# A nanobody against a 2Fe-2S ferredoxin

A surface that mixes exposed hydrophobic groups with acidic ones poses a double problem: a binder must cover the former without burying the latter unpaired. The 2Fe-2S ferredoxin from Nitrobacteraceae offered such a site, in which a helical stretch bearing methionines, a phenylalanine and carboxylates lay beside cysteine-containing loops. The binder was a 118-residue nanobody. All structures and binding outcomes described here were computed, and none came from an assay.

Target sequence: MAKINFTDHAGTTRTVDAETGSTVMEAAIRNAIPGIEAECGGACACATCHVYVDEAWRAKVGDPTPMEEDMLDFGYDVRPNSRLSCQIKVTDELDGLVVSTPERQA

Starting nanobody: QVQLQESGGGLVQAGGSLRLSCAASAADFSNYTMGWYRQAPGKERAAAAAAYRNGGTVAADSVKGRFTISRDNAKNTVYLQMNSLKPEDTAVYYCAAFRLSRPLTVYWGQGTQVTVSS

Predicted structure:
Amino acid sequence: MAKINFTDHAGTTRTVDAETGSTVMEAAIRNAIPGIEAECGGACACATCHVYVDEAWRAKVGDPTPMEEDMLDFGYDVRPNSRLSCQIKVTDELDGLVVSTPERQA
Amino acid sequence: QVQLQESGGGLVQAGGSLRLSCAASAADFSNYTMGWYRQAPGKERAAAAAAYRNGGTVAADSVKGRFTISRDNAKNTVYLQMNSLKPEDTAVYYCAAFRLSRPLTVYWGQGTQVTVSS
């Protein structure tokens, strides 16, 4: 289990427990996190599961692959710290992870 | 493996219209997110429009209101209707199919040339 902190556009943070081996998107959907609109309800949703990774966590989360970057090009308000939450696997090393959601999804 | 074949490109006058087609050889086409990208001479490839599995679509700001993406899952085909074309739209247009997996996988077509004359 790892705790994940989701901060919405208004600045409200919601902390959820996520199963190791799941994805950040799955944790968001299970806990009804506003601002995550997965296209397929749990399978990789591409640009509709977009999050910003807090700068302190970027090294542990890692950079998107070129293929993820291609999909992110369709995202709303994409930034250097943007990731698709379906591509971030939950590990014990990510316990305390901080992400924020964009104002809307594409 | 998925193979993508674009068609419908060509030469058109500014203000005109073209419809691009992309036929996919995929047994599970409905599970792919489909996209159109374009690469103008001397520029990096840029996103133009995408059609998600659930029927949602998105278009880049530069083409909103002029380009419309659609898909026909029964025909394994995605379309790009391009209206009010400008010389700036001149580019090679590429079809892309995204398999929504971990890691994410993308397949590219060979591209079709669109040339918009002034």
């Amino acid at each position: 289990m790892a705790k994940i902190n989701f901060t919405d556009h208004a600045g409200t943070t919601r902390t959820v427990d996520a199963e190791t081996g799941s994805t950040v998107m799955e944790a968001a959907i299970r806990n009804a996190i506003p601002g995550i609109e997965a296209e397929c309800g749990g399978a990789c949703a591409c640009a509709t599961c977009h999050v910003y990774v807090d700068e302190a966590w970027r090294a542990k989360v890692g950079d998107p692959t070129p293929m993820e970057e291609d999909m992110l090009d369709f995202g709303y308000d994409v930034r250097p710290n943007s990731r698709l939450s379906c591509q971030i696997k939950v590990t014990d090393e990510l316990d305390g992870l901080v992400v924020s959601t964009p104002e809307r999804q594409a | 493996q998925v193979q993508l074949q674009e068609s419908g490109g060509g030469l058109v006058q500014a203000g005109g219209s073209l419809r691009l087609s992309c036929a996919a050889s995929a047994a599970d086409f409905s599970n792919y997110t489909m996209g159109w990208y374009r690469q103008a001479p001397g520029k990096e490839r840029a996103a133009a429009a995408a059609a998600y599995r659930n029927g949602g679509t998105v278009a880049a700001d530069s083409v909103k209101g002029r380009f419309t993406i659609s898909r026909d899952n029964a025909k394994n085909t995605v379309y790009l209707q391009m209206n009010s074309l400008k010389p700036e739209d001149t580019a090679v247009y590429y079809c892309a199919a995204f398999r929504l997996s971990r890691p994410l996988t993308v397949y590219w077509g060979q591209g079709t040339q669109v040339t918009v004359s002034s």

Numbering runs sequentially along each chain and follows no antibody scheme. At the start, the nanobody's framework and CDR2 surrounded target Phe74, framework Arg45 formed a salt bridge with target Asp70, and CDR3 reached across target Met67 and Met71 to the loops. Each mutant was made from the running best, initially this design, and compared with it.

## Phe98Leu/Leu100Met/Ser101Glu

These substitutions all fell in CDR3, where Phe98 lay against target Asp70 and Met71, Leu100 touched target Cys44 and Cys46, and the Ser101 backbone hydrogen-bonded to target Gln87. The mutant was predicted to bind far worse. No reliable complex emerged, so losing the ring or adding a carboxylate near an acidic surface remained only possible causes.

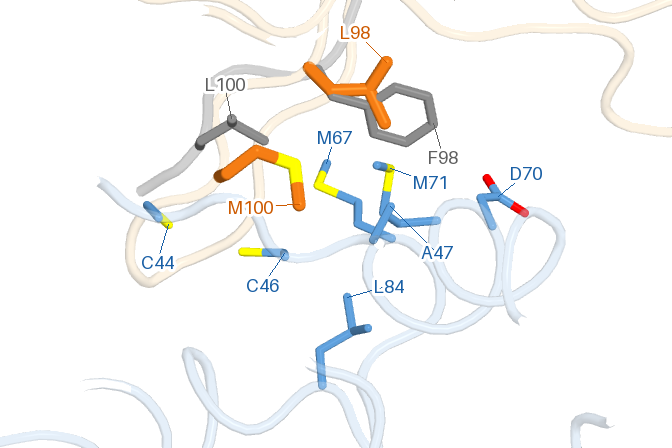
Leu100Met and Phe98Leu near target Cys44, Cys46 and Met71, with old side chains gray, new ones orange and target residues blue. In every panel, a dashed line is a polar contact in that particular model; the discussion ignores those that don't recur across predictions.

## Thr33Tyr/Asn54Lys

Thr33 in CDR1 rested on target Met71, while Asn54 in CDR2 only grazed target Glu39. The pair was predicted to be severely damaging, and the binder could not be placed with confidence. Tyrosine may have been too bulky beside the methionine, and any attraction between lysine and glutamate did not rescue the mutant.

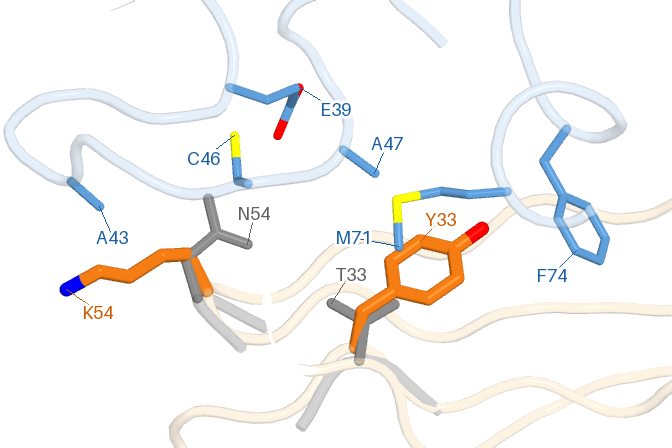
Thr33Tyr and Asn54Lys with target Glu39 and Met71.

## Ala50Pro/Arg102Trp/Leu104Met

Ala50 in CDR2 touched target Phe74. In CDR3, Arg102 met target Thr23, and Leu104 contacted target Met67, Met71 and Gln87, with a backbone hydrogen bond to the last. This mutant scored far below the running best and had no dependable binding geometry. Proline, lacking an amide hydrogen, could have disturbed the strand at position 50, although the substitutions were not separated.

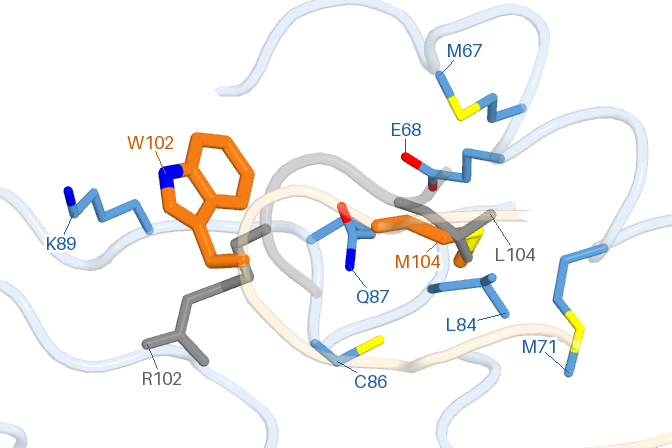
Leu104Met and Arg102Trp near target Met67, Gln87 and Lys89.

## Thr33Val/Leu100Ile

Similarly sized residues replaced Thr33, on target Met71, and Leu100, on target Cys44 and Cys46. The changes were predicted to be tolerated, with no gain to carry forward. Val33 kept Met71, Ile100 touched Cys44 and Ala45, and binder Leu104 added target Glu68. The threonine hydroxyl was apparently dispensable in this setting.

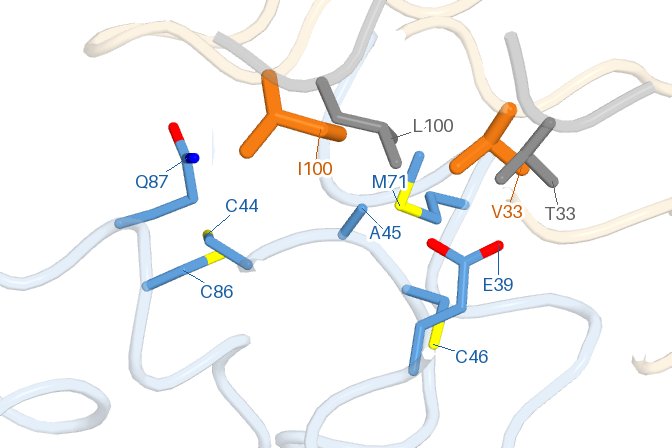
Leu100Ile and Thr33Val with target Cys44, Ala45 and Met71.

## Leu100Tyr/Leu104Met

Leu100 again started on target Cys44 and Cys46, and Leu104 on target Met67, Met71 and Gln87. The mutant was predicted to bind better and became the running best.

Tyr100 spanned Cys44 and Met71, while Met104 lay against both methionines and retained the backbone bond to Gln87. In CDR2, Tyr52 gained target Cys46, and Arg53 reached target Ala45 and hydrogen-bonded to the backbone of target Ala43. An aromatic ring and a flexible thioether both suit polarizable, sulfur-rich surroundings, but neither could be credited alone.

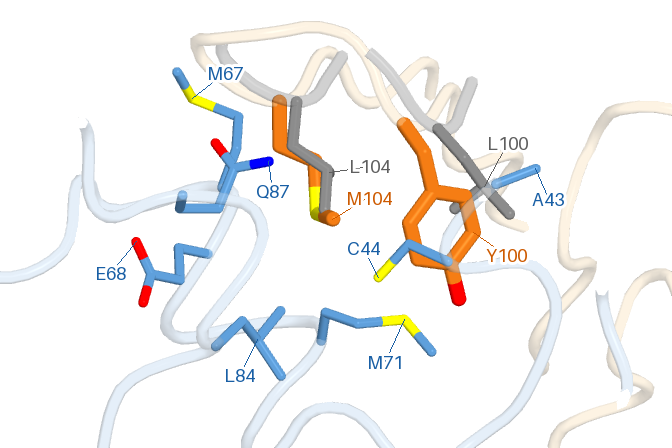
Leu104Met and Leu100Tyr with target Cys44, Met67, Met71 and Gln87.

## Val58Gly/Arg102Gly

Val58 in CDR2 covered part of target Phe74, and Arg102 now touched target Thr23 and Gln87. Removing both side chains was predicted to weaken binding greatly, and left the docking uncertain. Glycine presumably gave up contact surface while making the backbone more costly to order.

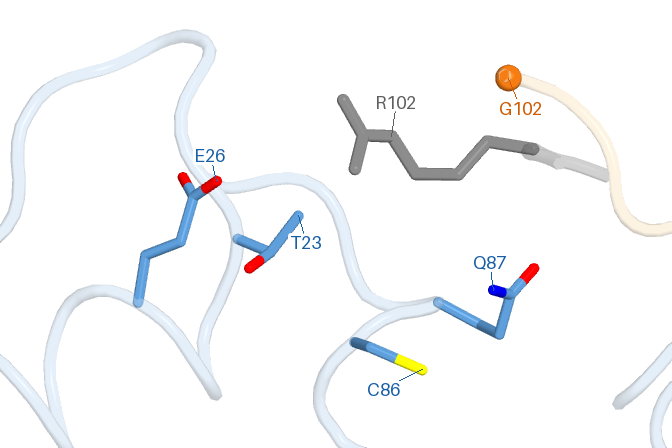
Arg102Gly beside target Thr23 and Gln87.

## Phe98Ser/Tyr100Leu

Phe98 contacted target Asp70 and Met71, and Tyr100 contacted target Cys44 and Met71. The mutant was a much poorer predicted binder, with no trustworthy complex. Leucine had already served at position 100, so suspicion fell on Ser98, which was too small and polar to replace a ring against methionine.

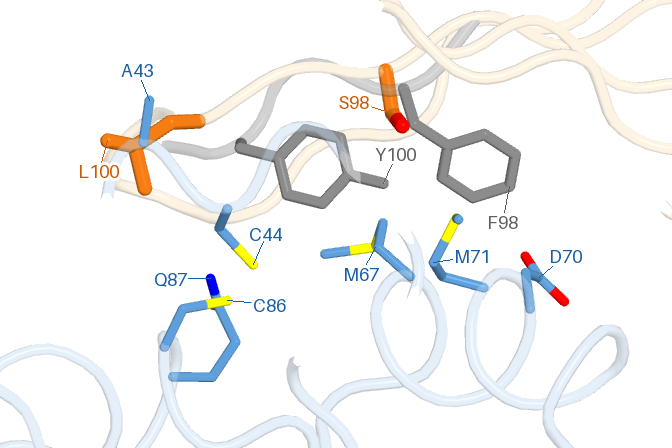
Tyr100Leu and Phe98Ser, laid onto the earlier design's pose, near target Cys44, Asp70 and Met71.

## Tyr52Leu/Thr105Val

Tyr52 lay over target Cys46 and Ala47, whereas Thr105 in CDR3 merely brushed target Met67. This mutant scored below the running best. Leu52 retained only Cys46, and Val105 remained peripheral. Binder Arg53 also lost its packing with target Ala45, and binder Asn54 with Cys46, suggesting that the ring had helped seat CDR2 on this loop.

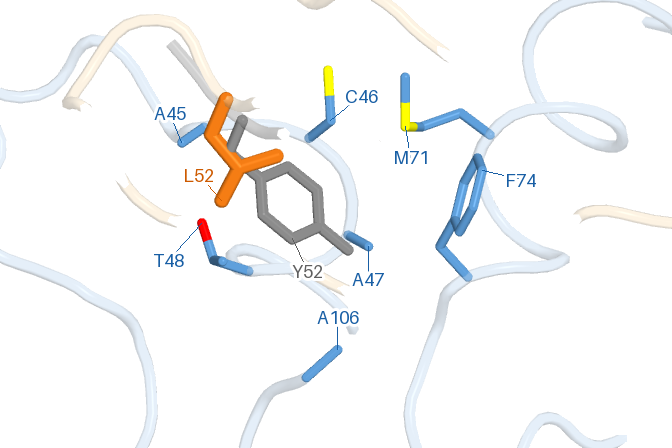
Tyr52Leu with target Ala45, Cys46 and Ala47.

## Gly35Thr/Phe98Trp

Gly35 in CDR1 scarcely reached target Phe74, and Phe98 sat on target Asp70 and Met71. Enlarging both was predicted to weaken binding.

Thr35 did meet Phe74, Trp98 added target Met67, and binder residues 54, 100 and 104 made new contacts. However, binder Thr33 left Met71, Tyr52 left target Ala47, and Arg53 lost its bond to the target Ala43 backbone. Extra bulk at the center probably displaced well-fitted neighbors.

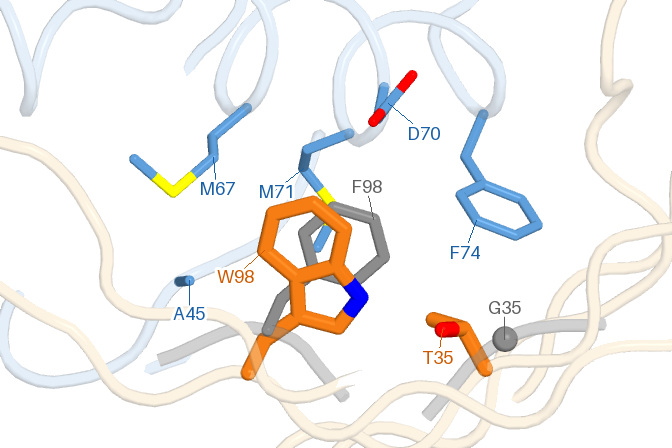
Phe98Trp and Gly35Thr with target Met67, Met71 and Phe74.

## Asn54Arg/Val58Asp/Tyr100Met

Asn54 touched target Cys46, Val58 target Phe74, and Tyr100 target Cys44 and Met71. The combination was predicted to be very damaging and gave no well-defined complex. Asp58 was a plausible culprit, since it would put a charge against a phenyl ring on an acidic helix.

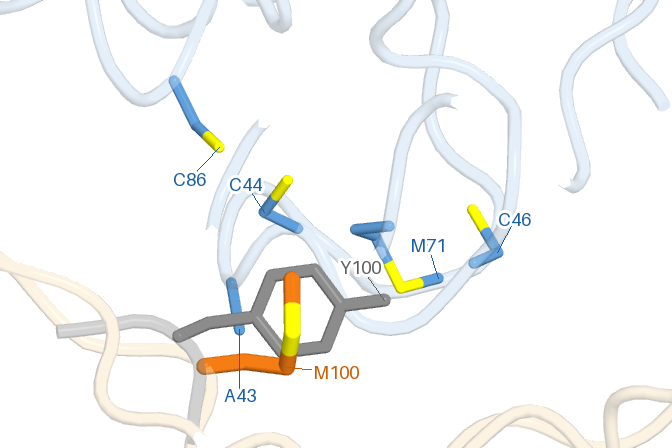
Tyr100Met, laid onto the earlier design's pose, near target Cys44 and Met71.

## Tyr52Val/Pro103Ser

Tyr52 covered target Cys46 and Ala47, while Pro103 in CDR3 lay at the fringe of target Thr65 and Gln87. The mutant was predicted to bind much worse, and its orientation was unresolved. Valine may have been too short to replace the ring, and losing proline may have loosened CDR3.

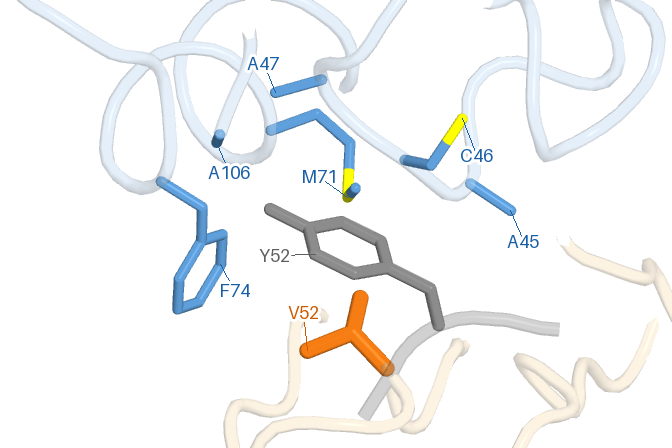
Tyr52Val near target Cys46, Ala47 and Met71.

## Phe98Ser/Ser101Ile

Phe98 rested on target Asp70 and Met71, and Ser101 bonded to target Gln87 through its backbone. This pair scored far below the running best, without a credible binding mode. Ser98 was again suspect, though a branched isoleucine could also have strained the loop.

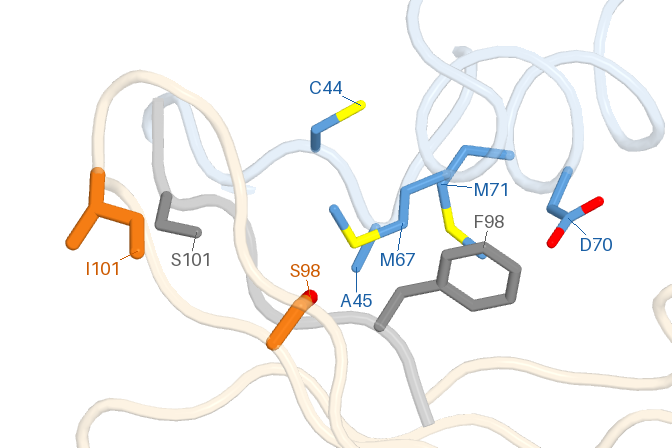
Phe98Ser and Ser101Ile near target Cys44, Asp70 and Met71.

## Tyr52Leu/Phe98Leu/Tyr100Phe

Here Tyr52 had covered target Cys46 and Ala47, Phe98 target Asp70 and Met71, and Tyr100 target Cys44 and Met71. The result was a far poorer predicted binder that could not be docked reliably. Every replacement was nonpolar, which suggested that hydrophobicity alone could not stand in for the shapes of the original side chains.

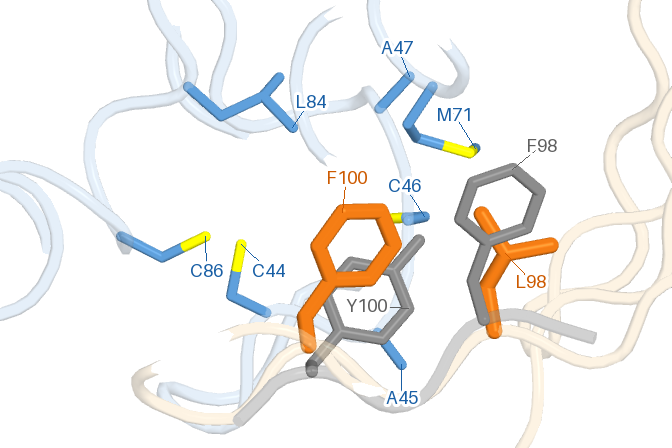
Tyr100Phe and Phe98Leu near target Cys44, Cys46 and Met71.

## Val58Ile/Met104Leu

Val58 touched target Phe74, and Met104 lay on target Met67 and Met71 with its backbone bonded to target Gln87. These conservative substitutions were predicted to weaken binding sharply.

Ile58 kept Phe74 and added target Ala106. Leu104 kept Met67 and the backbone bond but traded Met71 for packing with target Glu68 and Gln87, while binder Asn54 lost target Cys46. These modest shifts did not explain so large a drop.

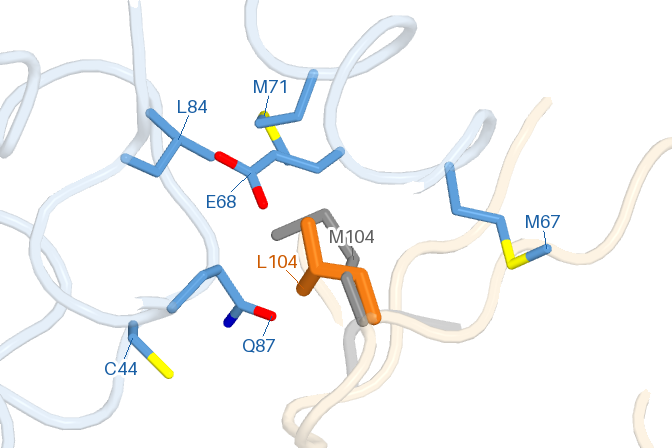
Met104Leu with target Met67, Glu68, Met71 and Gln87.

## Arg102Lys/Val106Ile

In CDR3, Arg102 contacted target Thr23 and Gln87, and Val106 contacted target Met67. The mutant was predicted to bind far worse, with no convincing placement. Keeping the positive charge was not enough; lysine lacks arginine's flat guanidinium group, and isoleucine may have crowded Met67.

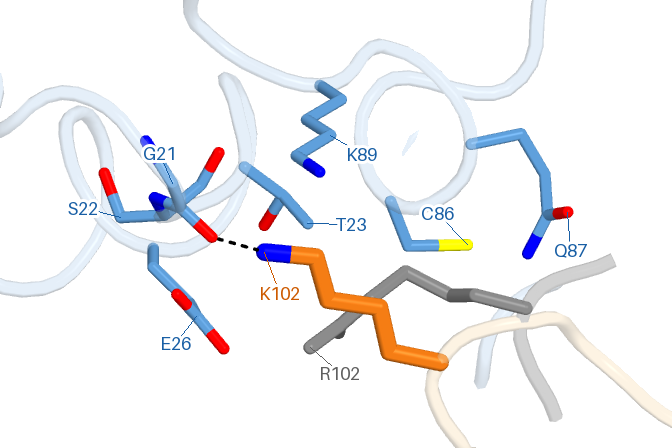
Arg102Lys near target Thr23, Gln87 and Lys89.

## Val58Leu/Phe98Ser

Val58 adjoined target Phe74, and Phe98 target Asp70 and Met71. Replacing both was predicted to be highly damaging and left the complex indeterminate. Ser98 had now accompanied a large loss with different partners, strengthening the inference that the ring mattered, although Leu58 was not cleared.

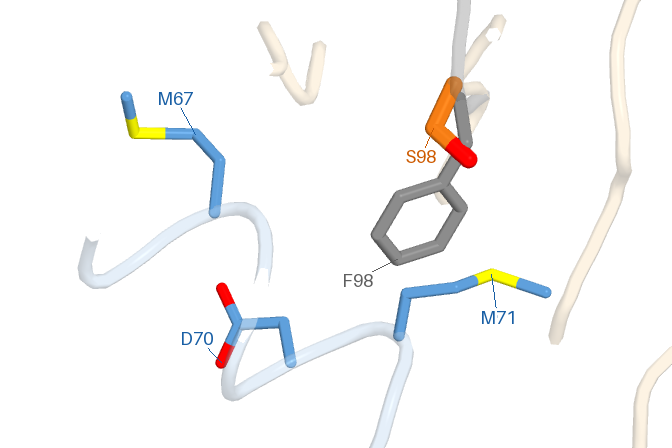
Phe98Ser, laid onto the earlier design's pose, with target Met67, Asp70 and Met71.

## Arg53Tyr/Tyr100Ala

Arg53 hydrogen-bonded to the backbone of target Ala43, Cys44 and Ala45 and lay against Ala45, while Tyr100 spanned target Cys44 and Met71. The mutant scored about level with the running best and was not retained.

Tyr53 bonded to the backbone of target Cys40 and Ala43, and Ala100 touched target Ala43, Cys44 and Ala45. Neighbors shifted too: binder Tyr52 exchanged target Ala47 for Thr48, and Thr33 gained Ala45. The interface seemed able to resettle without a ring at position 100.

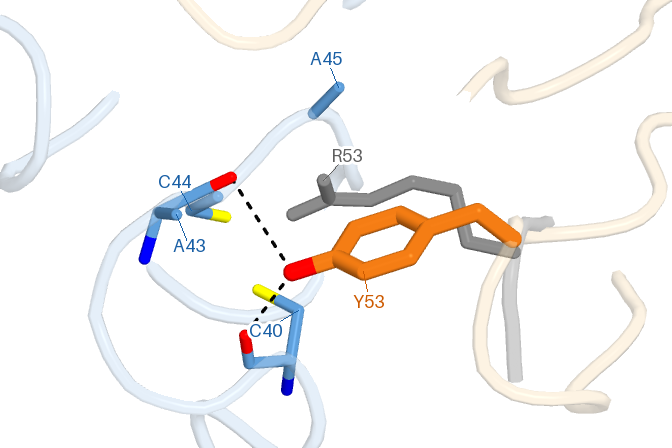
Arg53Tyr with target Cys40, Ala43, Cys44 and Ala45.

## Tyr100Leu/Arg102Tyr

Tyr100 touched target Cys44 and Met71, and Arg102 touched target Thr23 and Gln87. This pair was predicted to be advantageous and became the running best.

Leu100 kept Met71, and Tyr102 lay along Gln87 and target Lys89. Binder Met104 gained target Glu68, while Asn54 lost target Cys46. Tyrosine could plausibly cover the methylene groups of glutamine and lysine while removing a like charge near Lys89, although its effect was not isolated.

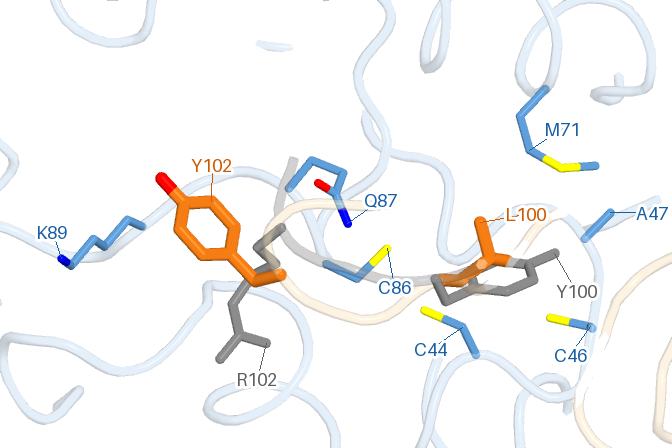
Tyr100Leu and Arg102Tyr with target Met71, Gln87 and Lys89.

## Tyr52Phe/Arg53Ser/Val106Ala

By this point Tyr52 rested on target Ala47, Arg53 only skimmed target Ala43, Cys44 and Ala45, and Val106 touched target Met67. The mutant was predicted to bind better, and all its substitutions were kept.

Phe52 held Ala47 and added target Met71, Ser53 stayed marginal, and binder Ala106 still met Met67. Dropping the hydroxyl may have let the ring settle against methionine, while the smaller side chains apparently sacrificed little. Their separate contributions were unknown.

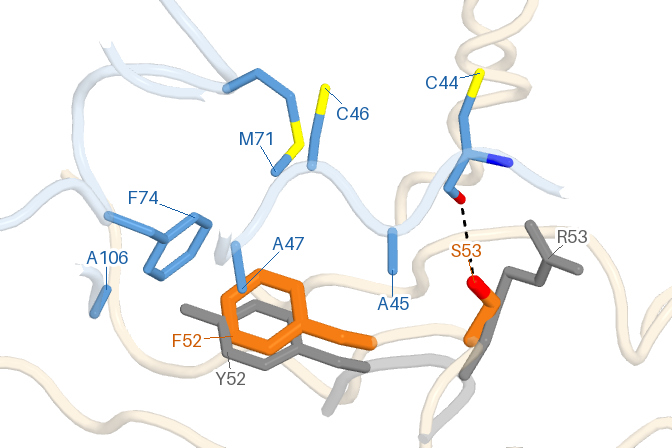
Tyr52Phe and Arg53Ser with target Cys44, Ala45, Ala47 and Met71.

## The resulting design

The best design overall carried Tyr52Phe/Arg53Ser/Arg102Tyr/Leu104Met/Val106Ala, with position 100 back at leucine. It was predicted to bind far better than the starting nanobody, and its interface was modelled with confidence.

Final nanobody: QVQLQESGGGLVQAGGSLRLSCAASAADFSNYTMGWYRQAPGKERAAAAAAFSNGGTVAADSVKGRFTISRDNAKNTVYLQMNSLKPEDTAVYYCAAFRLSYPMTAYWGQGTQVTVSS

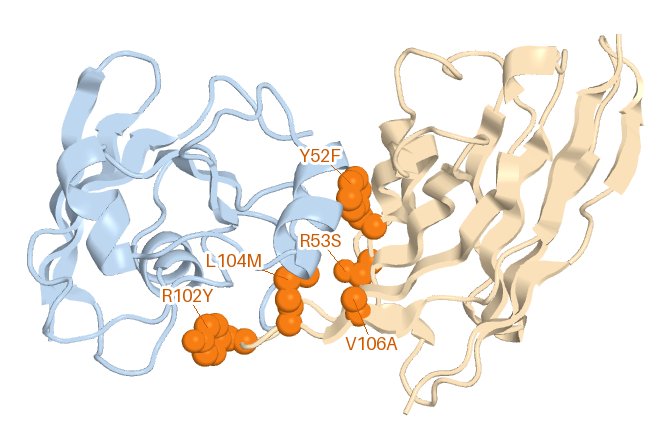
The whole final complex, with the target pale blue, the binder pale orange and side chains that differ from the start as orange spheres.

## What this target wants from a binder

The predictions favored a fitted, largely nonpolar cover for target Met71, provided by binder Thr33, Phe52, Phe98 and Leu100. Phenylalanine was preferred at position 98, where every replacement accompanied a predicted loss, and an aromatic ring at 52. Position 100 was more permissive, and 33 accepted valine.

Target Phe74 was enclosed by binder Tyr37 and the compact Ala47, Ala50 and Val58, while target Asp70 had a backbone hydrogen bond from Tyr37 and a salt bridge from binder Arg45. Of these, only positions 50 and 58 were varied. The predictions also favored binder Met104 and a small residue at 106 against target Met67, Tyr102 beside target Gln87 and Lys89, and CDR3 backbone hydrogen bonds to Gln87.

They argued against extra bulk at binder positions 33, 35 and 98, proline at 50, replacement of Val58 or Ser101, and loss of the rings at 52 and 98. Because substitutions always came in groups, these preferences remained inferences about combinations, in which a close fit appeared to matter more than added contact.